# A minibinder against a Mycoplasmatota thioredoxin

The surface covered by the binder combined a helical stretch of thioredoxin, bearing a proline, a valine and two lysines, with a neighboring loop that presented two phenylalanines close to an aspartate. The target came from Mycoplasmatota, and the 85-residue minibinder faced it with its second and third helices. All structures and binding outcomes were computed predictions, unsupported by affinity measurements.

Target sequence: MNKNDNLNLRLIDFYAEWCGPCKVVAKMLEEISGQLTDVVFEKMNVDEDRDSVKNLGITSIPTVILFKNGVEVGRKVGFVFKDVLIAWINDFRN

Starting binder sequence: MSPEEKRAARKVFRLLKKYGVDSERQAKEIVLILVDLMMEGDSEDTIRDVARDAAKAAGVAPEDIDELAEEIIDVVRDIVEEMMQ

A model of the two together, with the target as the first chain:
């Protein structure tokens, strides 16, 4: 088990295949992941894990949640501009 | 950005300013996102949802979002049709 799994920033993009705007946010996050290589980017299809959706209180998509050391430090609900996402993530890096 | 996209970005920037948002960067990003959706053949519902979401994210007042979104879509659709000639 990697002892550092909870020491880095992890970003999870909650989406569904039927969600048009989710496609835009996913593309933005893919581009950002190439620039912020110290952040772990993951995706979660809400139709495949309803327990996580319920436990995290996700009521609309897209929702992007940022975890630092395994603890949620913030979330963005809905569409967000790319530069806003980058600035937000950077607030928690280091 | 293509010349067509640059023209659309200037028009969208003027639209954003009309509704109180002075951001050329956001205008450019909106145009590029919508051009991609239209060129990929995404549904009108997706295009409208994204345009409305972008206007909201830019800080446009709730009562103006629908009108602005339609104006933005019209601008971008015109240049996509031009690009597809």
């Amino acid at each position: 088990m990697n002892k550092n799994d909870n020491l880095n920033l992890r970003l999870i993009d909650f989406y569904a295949e039927w969600c048009g705007p989710c496609k835009v946010v996913a593309k933005m996050l893919e581009e950002i992941s190439g620039q912020l290589t110290d952040v772990v980017f993951e995706k979660m299809n809400v139709d495949e894990d309803r327990d996580s959706v319920k436990n995290l209180g996700i009521t609309s998509i897209p929702t992007v949640i940022l975890f630092k050391n395994g603890v949620e430090v913030g979330r963005k609900v809905g569409f967000v501009f790319k530069d806003v996402l980058i600035a937000w993530i950077n607030d928690f890096r280091n | 950005m293509s010349p067509e996209e640059k023209r659309a970005a200037r028009k969208v920037f003027r639209l954003l300013k009309k509704y109180g948002v002075d951001s050329e960067r956001q205008a450019k990003e909106i145009v590029l996102i919508l051009v991609d959706l239209m060129m990929e053949g995404d549904s009108e519902d997706t295009i409208r949802d994204v345009a409305r979401d972008a206007a909201k994210a830019a800080g446009v007042a709730p009562e103006d979002i629908d009108e602005l979104a339609e104006e933005i879509i019209d601008v971008v659709r015109d240049i996509v049709e031009e690009m597809m000639q």

Each design introduced substitutions into the incumbent, the best binder up to that point, and was compared with it. Residues belong to the binder unless assigned to the target.

## The helical patch and the aromatic loop

Glutamine in place of Glu40 (helix 2), with leucine in place of Thr46 (helix 3), was predicted to diminish binding. Glu40 had formed a salt bridge with target Lys23, which the neutral glutamine only grazed, while leucine lay against target Gly20 as threonine had. The lost charge pair was the likelier cause, although neither substitution was tested alone.

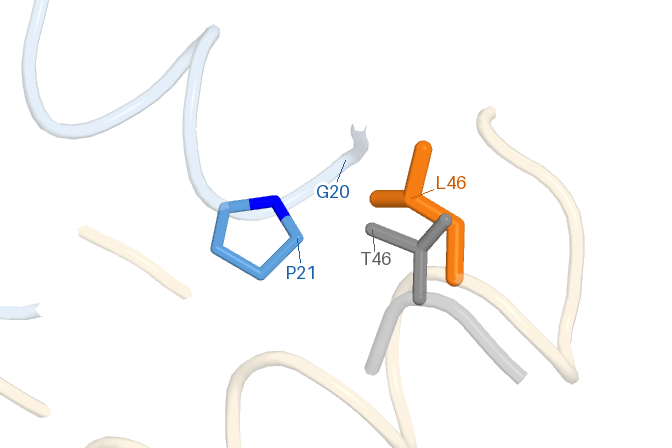
Leucine in place of Thr46 beside target Gly20 and Pro21, with the old side chain gray, the new one orange and target residues blue. Dashes in these pictures mark polar contacts in a single prediction; the description keeps to bonds found in a majority of the models.

Threonine in place of Ile30 (helix 2) and valine in place of Ala57 (helix 3) were together predicted to diminish binding. The smaller, polar threonine gave up most of isoleucine's contact with target Phe81. Valine still met target Phe79 and Phe81, but Ala54 and Ala58 lost their respective contacts with these rings, suggesting that the added bulk held helix 3 away.

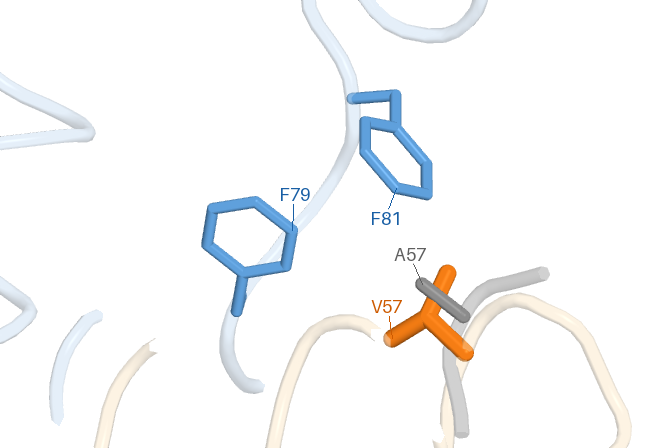
Valine in place of Ala57, with target Phe79 and Phe81.

Alanine in place of both Lys18 (helix 1) and Asp53 (helix 3) was predicted to boost binding, and this design became the incumbent. Position 18 had no stable target contact in either form. Asp53 had rested on target Phe79, whereas alanine also reached target Pro21, and several nearby contacts shifted. Removing a carboxylate from between nonpolar rings plausibly helped, though a contribution from position 18 could not be excluded.

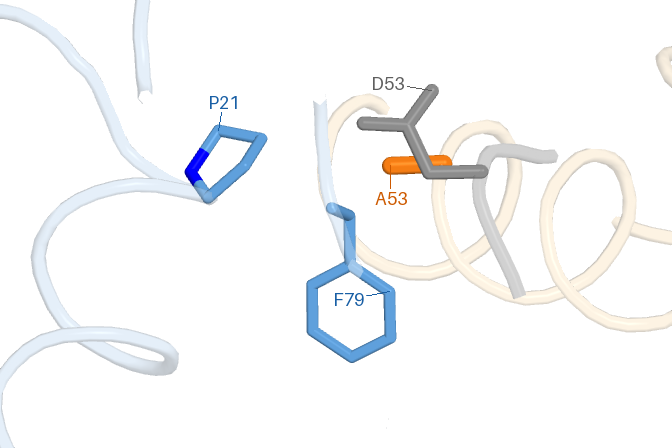
Alanine in place of Asp53, with target Pro21 and Phe79.

Valine in place of Glu29 and tyrosine in place of Leu37, both on helix 2, were predicted to diminish binding sharply. Glu29 had lain against target Phe81 and hydrogen-bonded to the backbone of target Lys82, while Leu37 had covered target Val24. The variant could not be placed reliably on the target, so no new contacts were available to explain the loss.

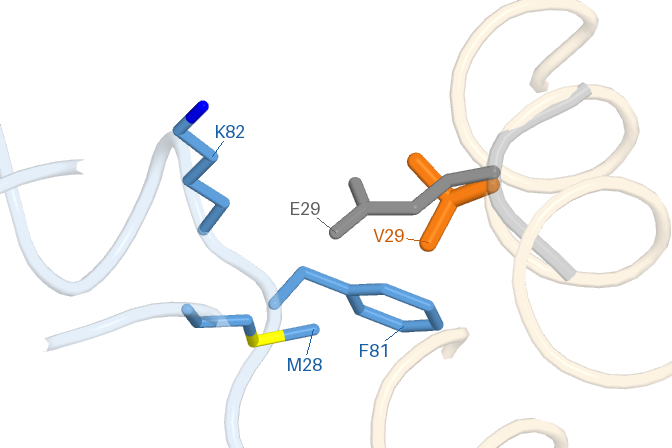
Valine in place of Glu29, overlaid on the earlier design's pose, with target Met28, Phe81 and Lys82.

## Around target Phe81 and Asp83

A design with asparagine in place of Arg25 and arginine in place of Gln26, both on helix 2, was predicted to boost binding. Arg25, initially paired with target Asp83, had been only brushing it in the incumbent, and asparagine made no lasting contact. Arg26 kept glutamine's contact with target Phe81 and added a salt bridge to target Asp83, while Glu29 lost its backbone hydrogen bond. The positive charge appeared better positioned one residue along, and both substitutions were carried forward.

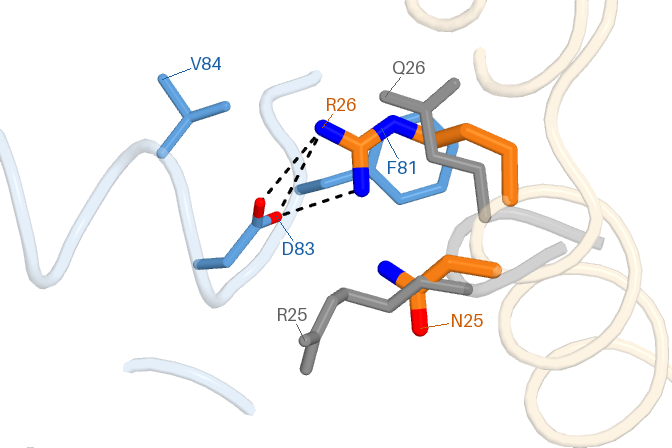
Arginine in place of Gln26 and asparagine in place of Arg25, with target Phe81, Asp83 and Val84.

Aspartate in place of Glu29 and valine in place of Ile30 left predicted binding essentially unchanged, and the incumbent was retained. Both shorter side chains still reached target Phe81, and position 29 remained unfavorably near the like charge of target Asp83. Shortening these helix 2 residues seemed tolerable when their chemistry was preserved.

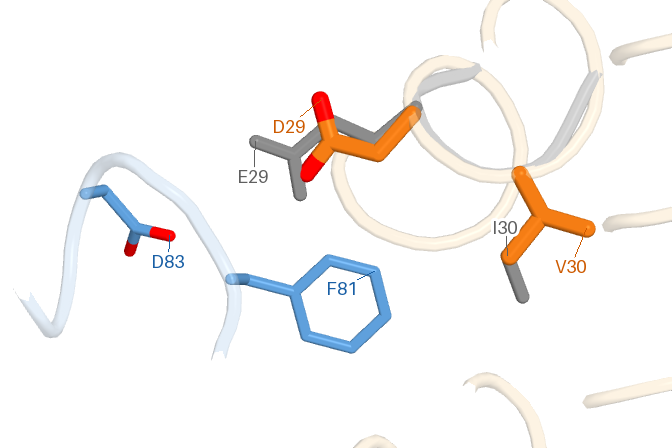
Aspartate in place of Glu29 and valine in place of Ile30, with target Phe81 and Asp83.

With tyrosine in place of Glu29 and lysine in place of Ala57, binding was predicted to diminish greatly. Tyrosine removed the charge repulsion and extended from target Phe81 to target Lys82 and Asp83. Lysine kept both aromatic contacts and hydrogen-bonded to the backbone of target Phe79. These added contacts did not explain the result, although crowding or partial burial of the lysine charge may have contributed.

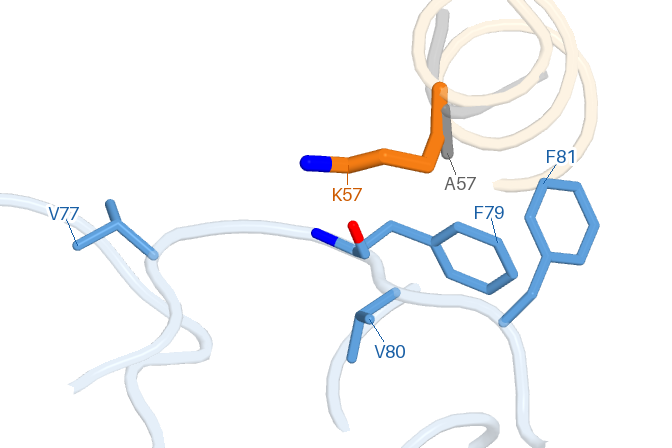
Lysine in place of Ala57, with target Val77, Phe79, Val80 and Phe81.

Methionine in place of Arg26, combined with leucine in place of Ala57, was predicted to diminish binding substantially. Methionine stayed on target Phe81 but could not pair with target Asp83. Leucine reached target Val80 as well as both phenylalanines, yet Val50, Ala54 and Ala58 each lost a contact. As with valine, a larger residue at position 57 may have displaced the rest of helix 3.

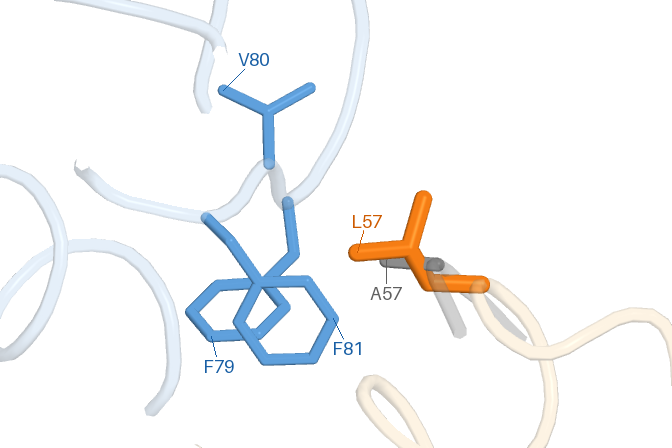
Leucine in place of Ala57, with target Phe79, Val80 and Phe81.

## The face of helix 3 and its helix 2 neighbors

Glycine in place of Thr46 and isoleucine in place of Ala53 were predicted to diminish binding markedly. Position 46 lost its marginal contact with target Gly20. Isoleucine retained target Pro21 and Phe79, but Asp49 left the former and Ala54 the latter. Glycine may have destabilized helix 3, or isoleucine may have overfilled a shallow site.

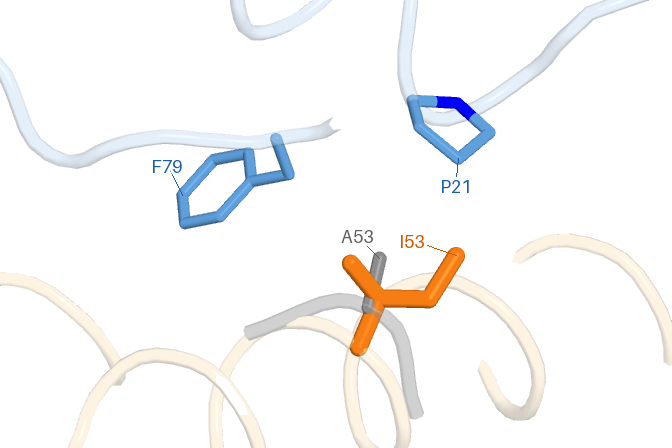
Isoleucine in place of Ala53, with target Pro21 and Phe79.

Tryptophan in place of Ala54 and tyrosine in place of Ala58, both on helix 3, were predicted to diminish binding. Tryptophan added target Phe81 to the existing contact with target Phe79, but tyrosine scarcely reached Phe81, where alanine had sat. On helix 2, Glu29 and Ile30 lost target Phe81 and Leu37 lost target Val24, suggesting that the large rings pushed that helix away.

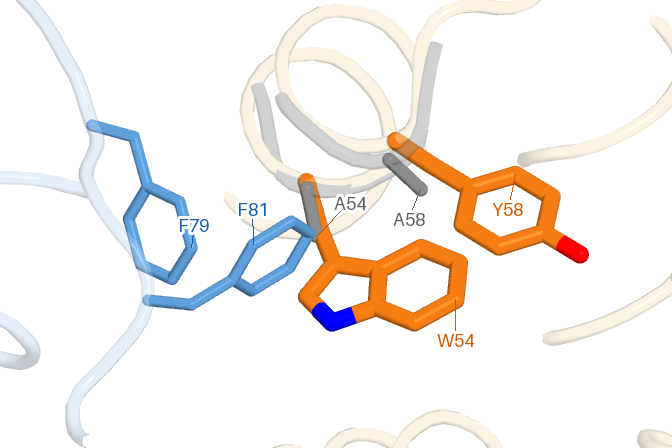
Tryptophan in place of Ala54 and tyrosine in place of Ala58, with target Phe79 and Phe81.

Binding was predicted to diminish severely with leucine in place of Arg26 and lysine in place of Val50 (helix 3). No dependable model of the complex emerged. Leucine could not have maintained the salt bridge to target Asp83, and a long, charged lysine probably fitted poorly where valine had nestled among target Gly20, Pro21 and Val24.

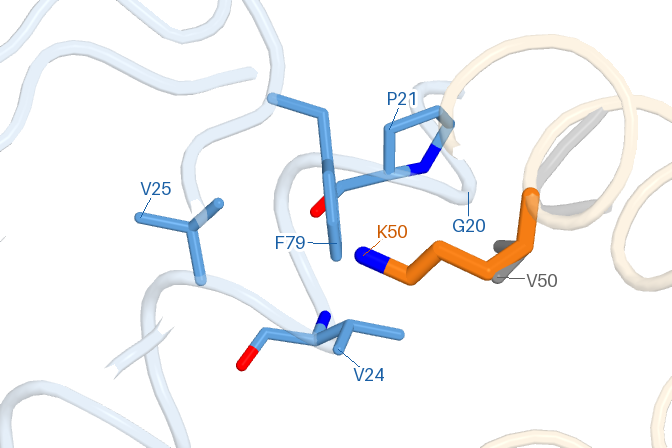
Lysine in place of Val50, superposed on the earlier design's pose, with target Gly20, Pro21, Val24, Val25 and Phe79.

Glutamate in place of Arg26, with tyrosine in place of Asp49 (helix 3), was predicted to diminish binding greatly. Glutamate kept target Phe81 but lost the salt bridge, its charge now matching that of target Asp83. Tyrosine took over aspartate's contact with target Pro21, while Val50 lost target Gly20 and Val24, and Ala53 lost target Pro21. Both ends of the interface thus appeared disturbed.

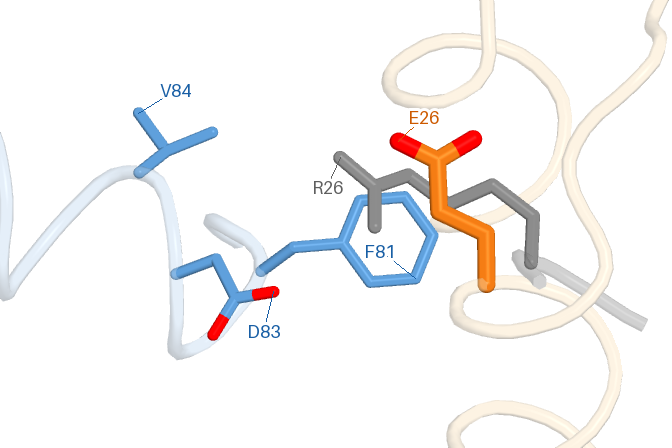
Glutamate in place of Arg26, with target Phe81, Asp83 and Val84.

Lysine in place of Arg26 and glutamine in place of Ala54 were predicted to diminish binding. Glutamine kept alanine's contact with target Phe79, and Glu29 regained its hydrogen bond to the backbone of target Lys82. Lysine lay on target Phe81 without bridging to target Asp83, hinting that arginine's reach and guanidinium geometry mattered beyond its charge.

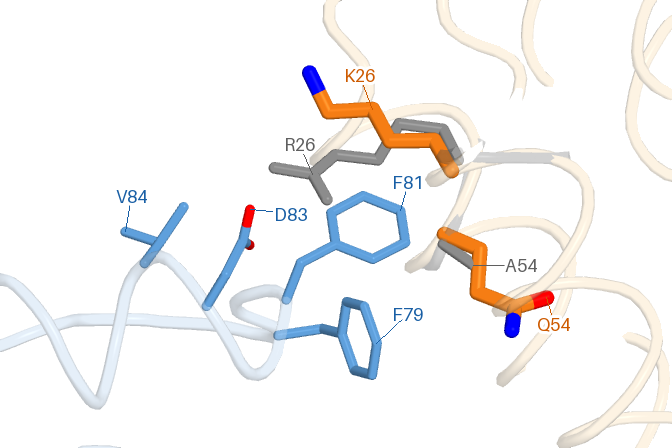
Lysine in place of Arg26 and glutamine in place of Ala54, with target Phe79, Phe81, Asp83 and Val84.

Tyrosine in place of Leu37 and leucine in place of Val50 were jointly predicted to diminish binding sharply. Tyrosine kept target Val24 and added target Lys23, whereas Leu50 retained target Gly20 and Pro21 but lost Val24. Asp49 and Ala54 also lost contacts. Enlarging both residues around target Val24 probably spoiled a close fit.

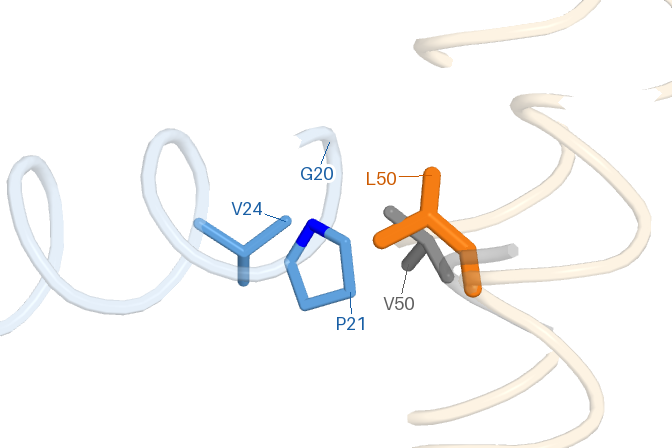
Leucine in place of Val50, with target Gly20, Pro21 and Val24.

Histidine in place of Asp49 and valine in place of Ala53 were predicted to diminish binding. Both still touched target Pro21, and valine also kept target Phe79. Apart from Val50 losing target Gly20, the contacts offered little explanation.

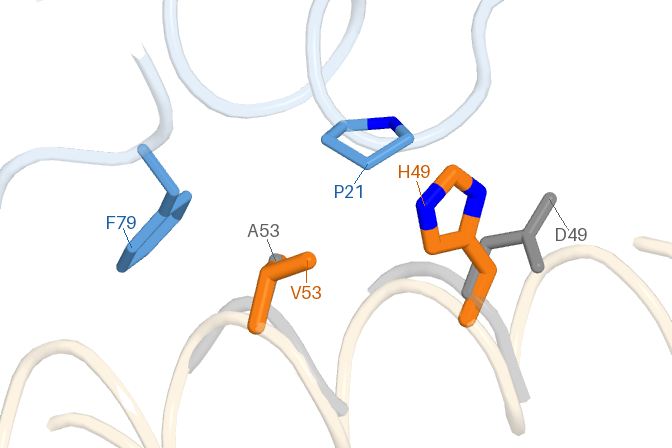
Valine in place of Ala53 and histidine in place of Asp49, with target Pro21 and Phe79.

## The aromatic loop and the charged rim

A design carrying alanine in place of Arg26 and glutamine in place of Ala54 was predicted to diminish binding. Alanine still touched target Phe81, and glutamine now met both target phenylalanines, but the salt bridge to target Asp83 was absent. Because glutamine had also accompanied Lys26, its effect could not be separated from the loss of arginine.

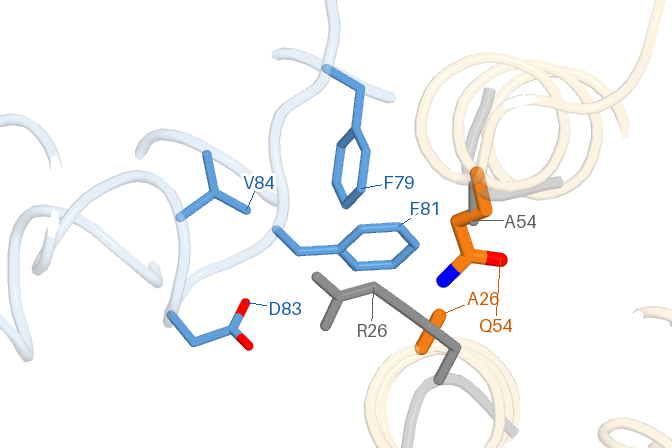
Alanine in place of Arg26 and glutamine in place of Ala54, with target Phe79, Phe81, Asp83 and Val84.

Aspartate in place of Glu29, with valine in place of Ala53, had no appreciable effect on predicted binding and was not adopted. Both positions kept their target partners, while Ile33 gained target Phe81 and Val50 again lost target Gly20. Valine thus seemed tolerable at position 53, which implicated histidine in the earlier pairing.

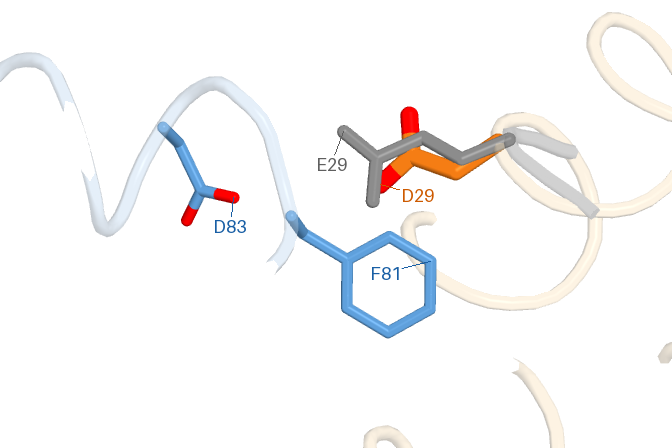
Aspartate in place of Glu29, with target Phe81 and Asp83.

Asparagine in place of Arg26 and glutamate in place of Ala58 were predicted to diminish binding. Both remained against target Phe81, but the salt bridge disappeared and Ala54 lost target Phe79. Setting a carboxylate against an aromatic ring may have added to the cost.

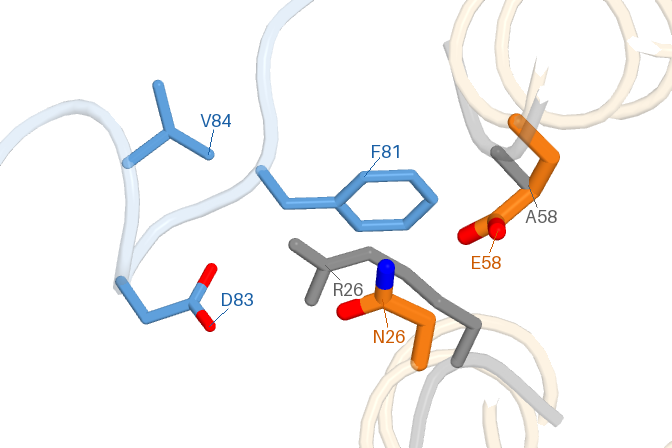
Asparagine in place of Arg26 and glutamate in place of Ala58, with target Phe81, Asp83 and Val84.

Methionine in place of Arg26, with lysine in place of Asp42 in the loop between helices 2 and 3, was predicted to diminish binding substantially. Methionine retained only target Phe81, and Lys42 made no stable contact where aspartate had paired with target Lys23. New contacts between Glu29 and target Lys82 apparently could not offset losing a salt bridge at each end of the interface.

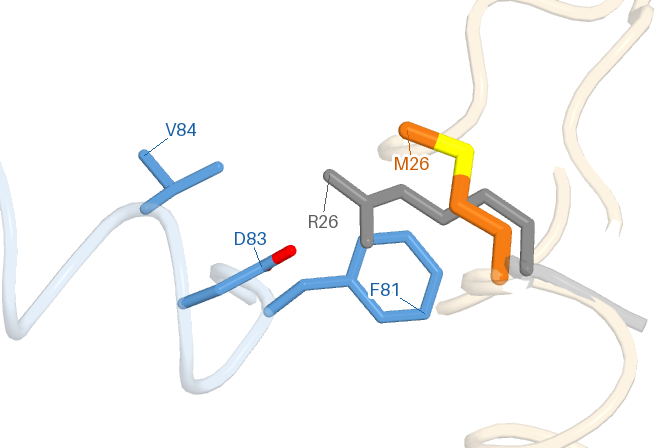
Methionine in place of Arg26, with target Phe81, Asp83 and Val84.

## The interface as a whole

The best design carried alanine in place of Lys18 and Asp53, asparagine in place of Arg25, and arginine in place of Gln26. Its interface was modelled confidently, and it was predicted to bind far better than the starting binder.

Final binder sequence: MSPEEKRAARKVFRLLKAYGVDSENRAKEIVLILVDLMMEGDSEDTIRDVARAAAKAAGVAPEDIDELAEEIIDVVRDIVEEMMQ

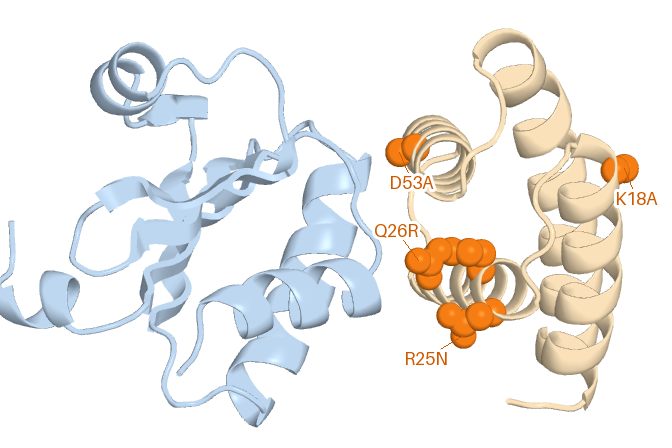
The final complex, with the target pale blue, the binder pale orange and side chains that differ from the start shown as orange spheres.

The predictions favored a compact, nonpolar center. Alanines at positions 53, 54, 57 and 58 lay along target Pro21, Phe79 and Phe81, and an aliphatic residue at position 30, isoleucine or valine, also met target Phe81. Ile33, Leu37 and Val50 surrounded target Val24.

At the rim, the predictions favored complementary charge. Arginine at position 26 both covered target Phe81 and paired with target Asp83, while Asp36, Glu40 and Asp42 engaged target Lys23 and Lys27. Position 29 accepted either acidic residue.

With the caveat that substitutions were always tested in pairs, the predictions argued against replacing Arg26, removing the acids facing target Lys23, or enlarging positions 37, 50, 54, 57 and 58. Additional contacts from a bulky side chain often coincided with lost contacts elsewhere, so a close fit of both helices appeared to matter more than the reach of any one residue.